Editing a nanobody against nitrogen regulatory protein P-II

The target is nitrogen regulatory protein P-II from Alphaproteobacteria.

Target sequence: MSISATQRVRIEILVDAPLVRLVVATAKEAGVTGYTLVRALGGEGAGGAWREDRVTGAADTKMIFLSVTTTEVADQLVEAFTPLLDSHRLIVWRSMVEVIRSEKF

Starting nanobody, numbered sequentially along the chain: QVQLQESGGGLVQAGGSLRLSCKASGIGVSRVHMTWYRQAPGKERELVALISDDGETDTVDSVKGRFTISRDNVQNTVYLEMNNLKPEDTAVYYCNAFDVRKRELYWGQGTQVTVSS

The predicted pose of the binder on its target:
């Protein structure tokens, strides 16, 4: 018995938590049908350290929008987010992945 | 042509209140996502509040309970109600609009808010 495996594109978007609705709306308009939201615990970038921590009073909670989709939808998604990259400080990356049950993606 | 004009900024003592307005022309405020950002001198622009095209709102934790975003579809205006202002709220406040379907982003020119101690 062989397991079907198909290439797809995994897209991840790191975003400030209050903007996640905008990211979801934009992704759906671009053709994304499924996604997962992941809370980020903290990190550091060019603008300094940030973290989700009630003790320190850090208000800068971030989320990761994650979707595994086709190449065509992934291209549309990147184009849809291009105007927002600098203004809304989105970090967008993608990678090629192999999915085991491709009919689910 | 789409334009956004902020108003309502000014000088206020700590503990005071201001209401900022962002009047839109060329687009309807209920058809776009509207966001308030602020930028203090020497600092990066930071998110303050958002109202989604469906009317849902959110604010960052640092201003939660003190700032409220709202909109008036008849006046085609989005507001930022700022209460219990603190010197660290001093910044230029910008509104922007993102049209999801057109994938177009628009910015206002900004309005200065200065909170004295």

All structures here, and all verdicts on whether binding rises, falls or holds steady, are computed rather than measured.

The first mutant, T35V/R101L, confers essentially no change in predicted binding against the starting design. Binder position 35 in CDR1 only grazes target L19 and H88, whether it is threonine or the similarly sized valine. In CDR3, L101 rests against target E29, and binder Y37 gains hydrogen bonds to target S87 and H88. These additions bring no clear benefit, so the start remains the working design.

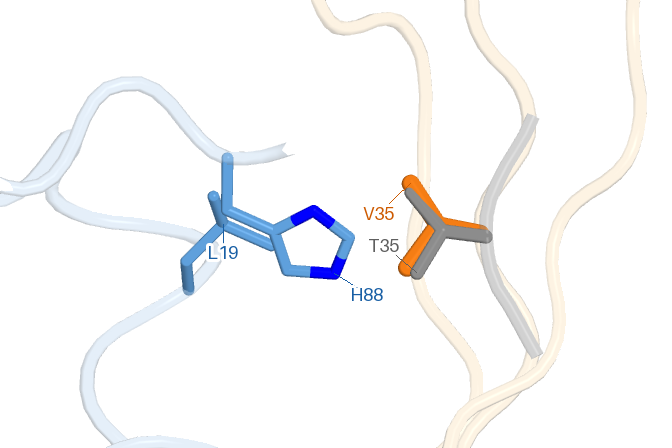
T35V near target L19 and H88, with the old side chain gray, the new one orange and target residues blue. These views use one predicted model apiece and draw its polar contacts as dashes; the text goes by what most predictions agree on, which may be fewer bonds.

According to the model, S30R/M34V likely enhances binding. Neither CDR1 position holds a steady contact with the target before or after, though binder Y37 gains a hydrogen bond to the backbone of target S87. An indirect effect on loop shape is possible, but the contacts do not settle the cause or which edit matters. Both edits enter the working design.

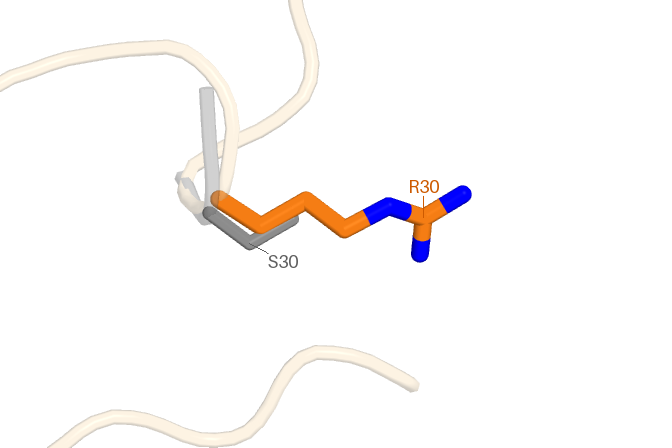
S30R, with no target residue close enough to be drawn.

S52A/R103Y is predicted to be affinity-reducing. In CDR2, A52 loses the serine's light touch on target R21. Y103 lies against target E79 and A80 but gives up the arginine's hydrogen bond to target Q76. Binder F98 and V100 also part from target L22 and A25, respectively, which may outweigh the new packing. The mutant is dropped.

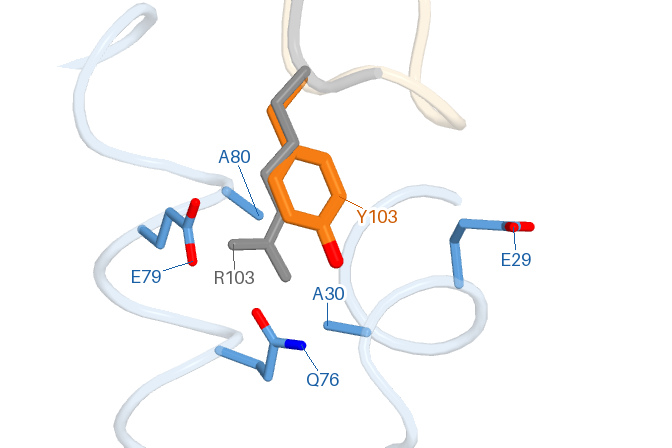
R103Y with target E29, A30, Q76, E79 and A80.

What L50Q/D54I does to computed binding, relative to the working design, is essentially nothing. In CDR2, Q50 keeps the leucine's contact with target L22 and adds target L19, suggesting that a polar side chain can fit here. I54 loses a faint contact with target R21, while binder E56 and D58 form salt bridges to that arginine. Neither edit is kept.

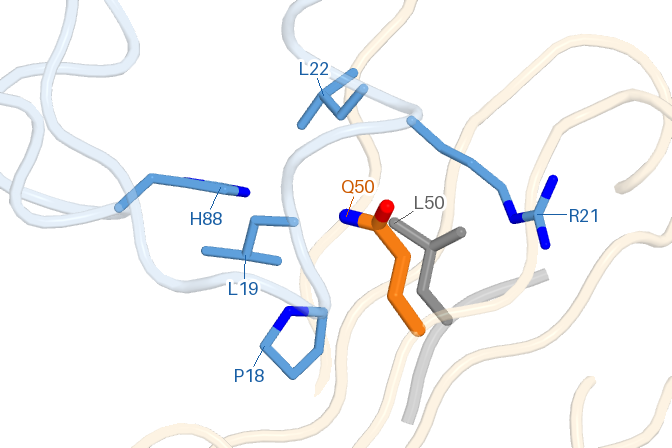
L50Q with target P18, L19, R21, L22 and H88.

The modelled grip of the T35Y/S52Y mutant loosens. Y35 reaches target L19 and L22, and Y52 meets target R21 and hydrogen-bonds to the backbone of target P18. However, binder L50 leaves target L22 and binder D58 leaves target P18. The two rings seem to win their contacts by displacing neighbours, and the working design stands.

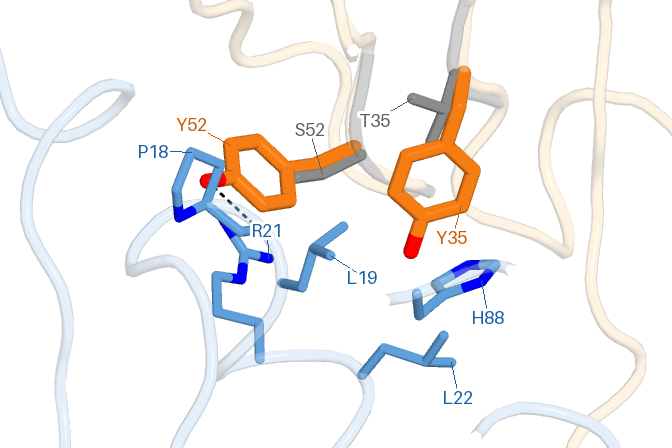
T35Y/S52Y with target P18, L19, R21, L22 and H88, the old binder laid onto the new pose.

H33L/T59R is expected to make the binder less sticky toward the target. L33 in CDR1 touches target L22 as the histidine does, and R59, like the threonine, only skims target P18. Binder D58 gains a salt bridge to target R21, but binder F98 loses target P83. That loss may matter, though the edited sites themselves explain little. The mutant is set aside.

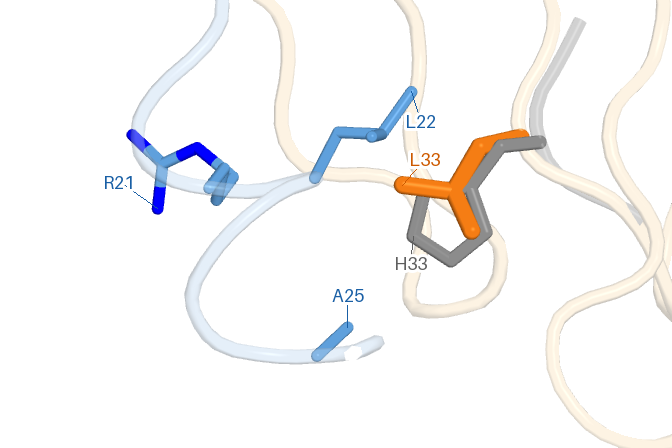
H33L with target R21, L22 and A25.

Judged against the working design, T35Y/N96Q confers greatly diminished predicted binding. Two light contacts become closer ones: Y35 presses on target L19, L22 and H88, and Q96 in CDR3 hydrogen-bonds to target S87. Meanwhile binder Y37, L50 and V100 lose their packing on target H88, L22 and A25, respectively. Crowding is a plausible cause, and both edits are discarded.

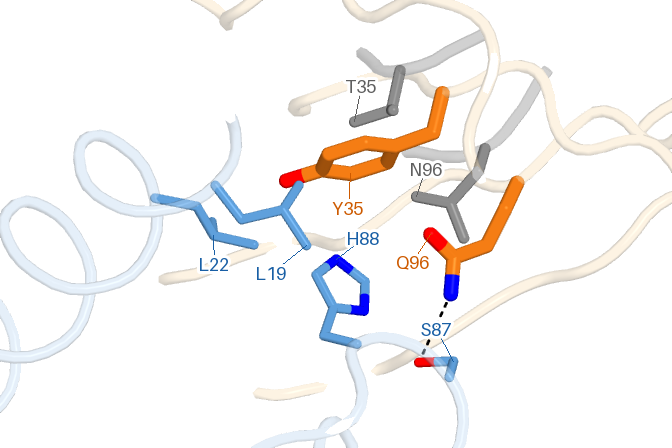
T35Y/N96Q with target L19, L22, S87 and H88.

The model indicates that S52A/R103P likely diminishes binding. A52 sits against target R21 this time. P103 retains contact with target A80, but its side chain cannot hydrogen-bond to target Q76. Proline also restricts the backbone, which might explain why binder V100 shifts from target A25 to T26. The working design is unchanged.

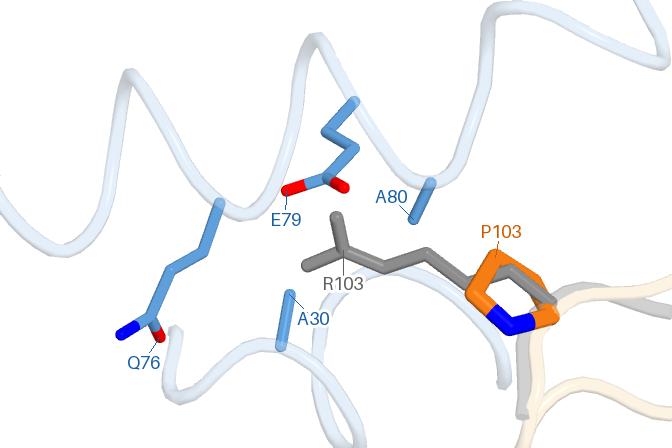
R103P with target A30, Q76, E79 and A80.

D58S/R103A is computed to be affinity-neutral. S58 in CDR2 stays on target P18 and adds a hydrogen bond to its backbone, while A103 keeps target A80 and loses the bond to target Q76. Either that bond is dispensable or the serine compensates; the pair cannot tell us which. Neither edit goes forward.

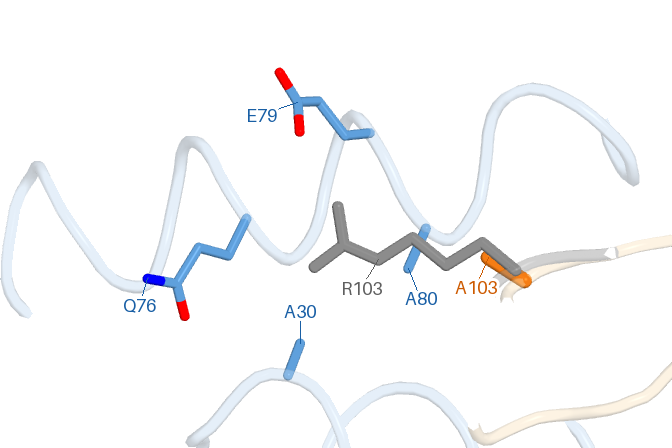
R103A with target A30, Q76, E79 and A80.

The predicted effect of S52W/V100L is to reduce binding sharply. W52 spreads over target R21 and L22, and L100 adds target T26 to the valine's contacts with target A25 and E29. In exchange, binder L50, E56 and F98 lose their packing on target L22, R21 and P83, respectively. The added bulk appears to disturb the existing fit along the target's helices, and the mutant is dropped.

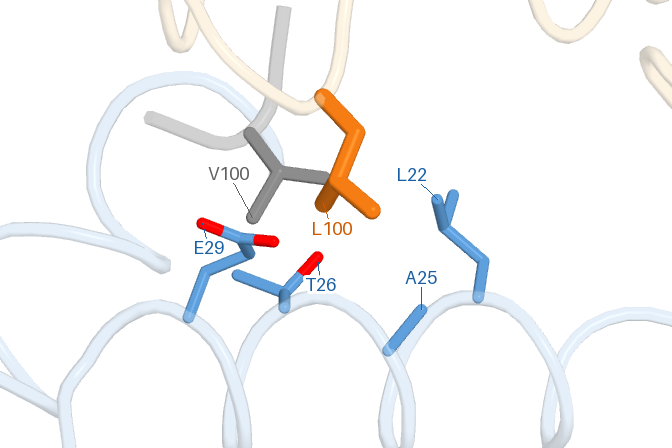
V100L with target L22, A25, T26 and E29.

With F98W/R103A, the computed grip neither tightens nor loosens. W98 in CDR3 preserves the phenylalanine's contacts with target L22, P83 and L84 and adds a hydrogen bond to target T26. A103 loses the bond to target Q76 and only brushes target A80 and P83. The hydrophobic patch seems to accept either ring, although a gain and a loss could be cancelling. The working design stays as it is.

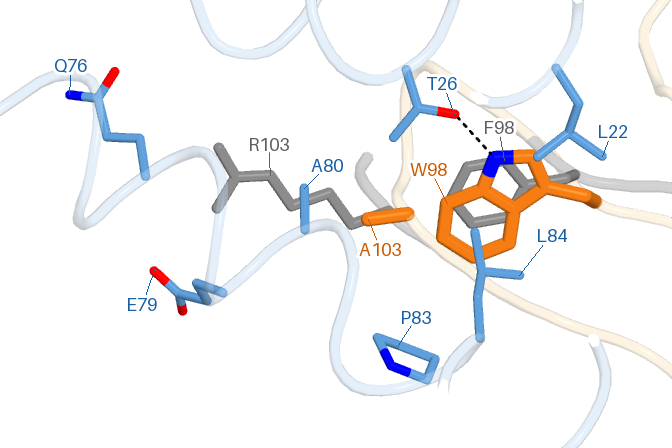
F98W/R103A with target L22, T26, Q76, A80, P83 and L84.

S52F/R103K renders the binder far less sticky in the model. K103 keeps the arginine's contacts with target Q76 and A80 and adds a salt bridge to target E79. F52 covers target R21 and L22, while binder L50, F98 and V100 lose target L22, P83 and A25, respectively. The ring is the likelier culprit, since every mutant with an aromatic at 52 shows this L50 loss, but it is never tested alone. Both edits are rejected.

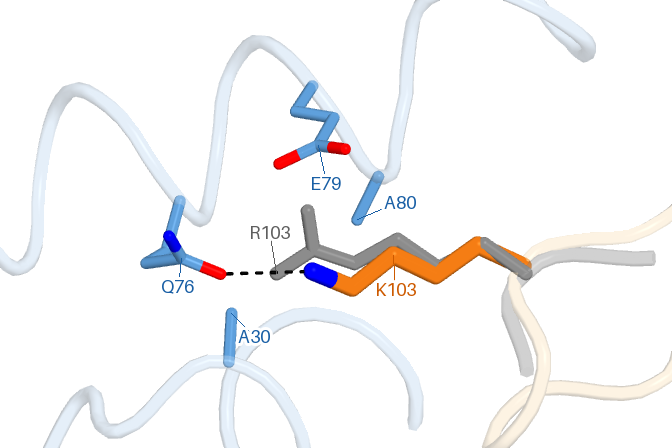
R103K with target A30, Q76, E79 and A80.

Compared with the working design, T59W/N96H confers weaker predicted binding. Despite its size, W59 only grazes target P18 and A59, while H96 settles against target H88, which the asparagine hardly reaches. Binder L50 trades target L22 for P18, and binder F98 loses target P83. These shifts may cost more than the new contacts return, and the mutant is not kept.

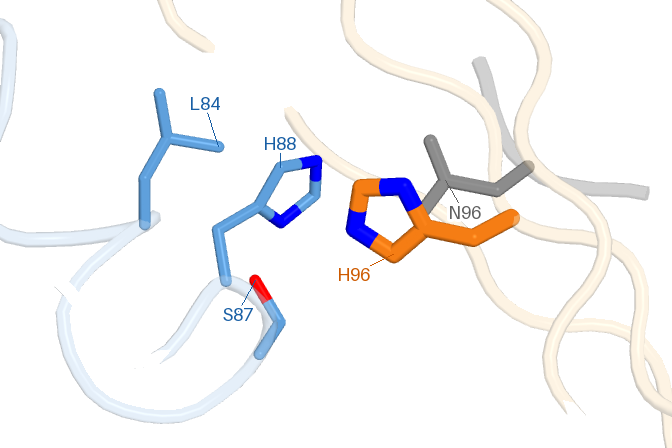
N96H with target L84, S87 and H88.

By the model's account, H33F/E56G likely enhances binding. Where the histidine rests on target L22, F33 spans target R21, L22 and A25, a helix surface that plausibly suits a nonpolar ring. G56 gives up most of the glutamate's contact with target R21, and binder D58 forms a salt bridge to that arginine. The credit cannot be divided, and both edits join the working design.

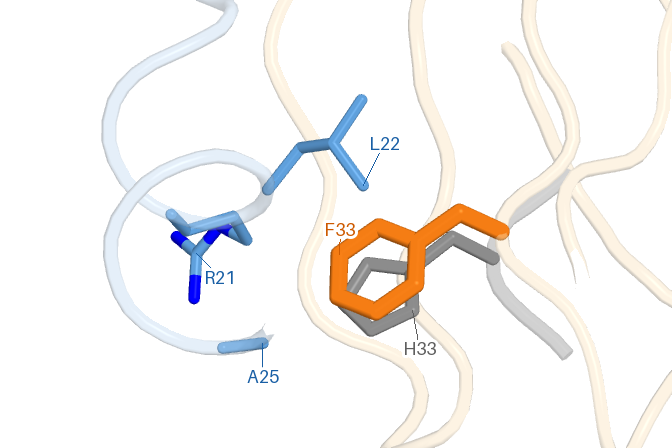
H33F with target R21, L22 and A25.

T35R/V100Y is predicted to be strongly affinity-reducing. R35 turns a faint touch on target H88 into packing and a hydrogen bond, and Y100 extends from target E29 to A25 and T26. Binder Y37 switches its hydrogen bond from the backbone of target S87 to target H88. As with earlier enlargements at these two positions, there may be too little room. The mutant is discarded.

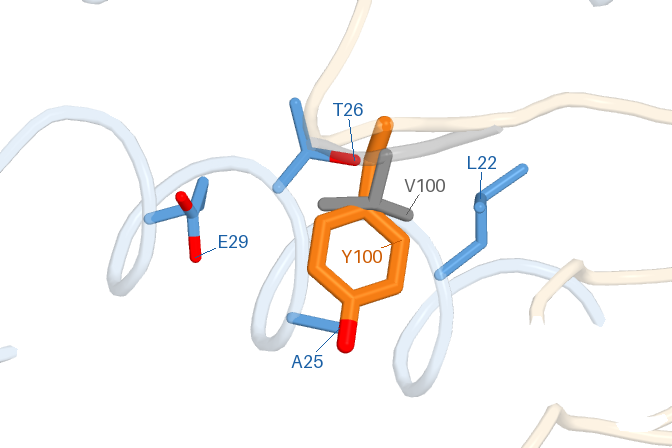
V100Y with target L22, A25, T26 and E29.

What R101D/R103N does to modelled binding is reduce it. Binder R101 lies against target E29, and aspartate instead puts a negative charge beside that glutamate, where repulsion is likely. N103 touches target A80 and P83 but lacks the hydrogen bond to target Q76, and binder F98 loses target P83. Neither edit is adopted.

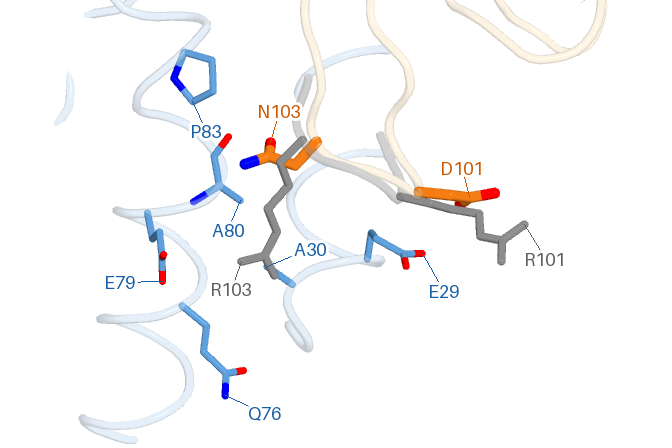
R101D/R103N with target E29, Q76, E79, A80 and P83.

The best design overall carries S30R/H33F/M34V/E56G. It is predicted to bind far better than the start, with moderate confidence in its modelled interface.

Final sequence: QVQLQESGGGLVQAGGSLRLSCKASGIGVRRVFVTWYRQAPGKERELVALISDDGGTDTVDSVKGRFTISRDNVQNTVYLEMNNLKPEDTAVYYCNAFDVRKRELYWGQGTQVTVSS

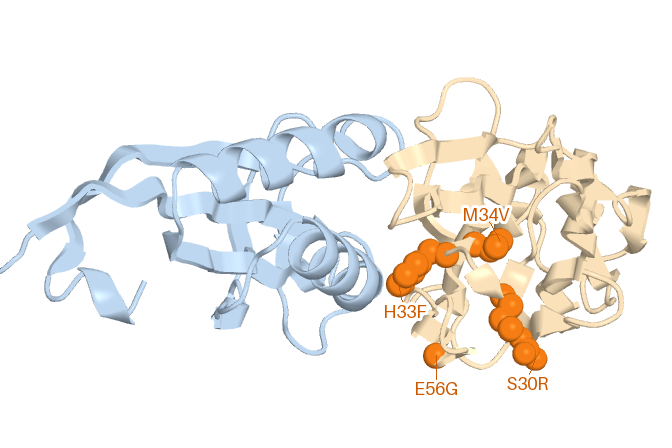
The final complex, with the target pale blue, the binder pale orange and side chains that differ from the start as orange spheres.

Against this target, the predictions favor a binder that covers the helices with nonpolar side chains: phenylalanine at 33 on target R21, L22 and A25, an aromatic at 98 on target L22, P83 and L84, and leucines at 47 and 50 around target P18 and L19, though glutamine appears tolerable at 50. Around this core, binder D58 pairs with target R21, binder Y37 and W107 hold target S87, and binder V100 and R101 meet target E29. Binder R103 reaches target Q76 and A80, although both mutants with alanine there break even. The binder pairs R30/V34 and F33/G56 are favored as pairs, with no single edit isolated.

The predictions also favor keeping binder positions 35 and 52 small, and retaining asparagine at 96 and valine at 100. They argue, always from paired edits, against extra bulk at these sites and against an acidic residue beside target E29. Above all, they discourage contacts gained by unseating existing ones: every mutant in which binder F98 loses target P83 is predicted to bind more weakly.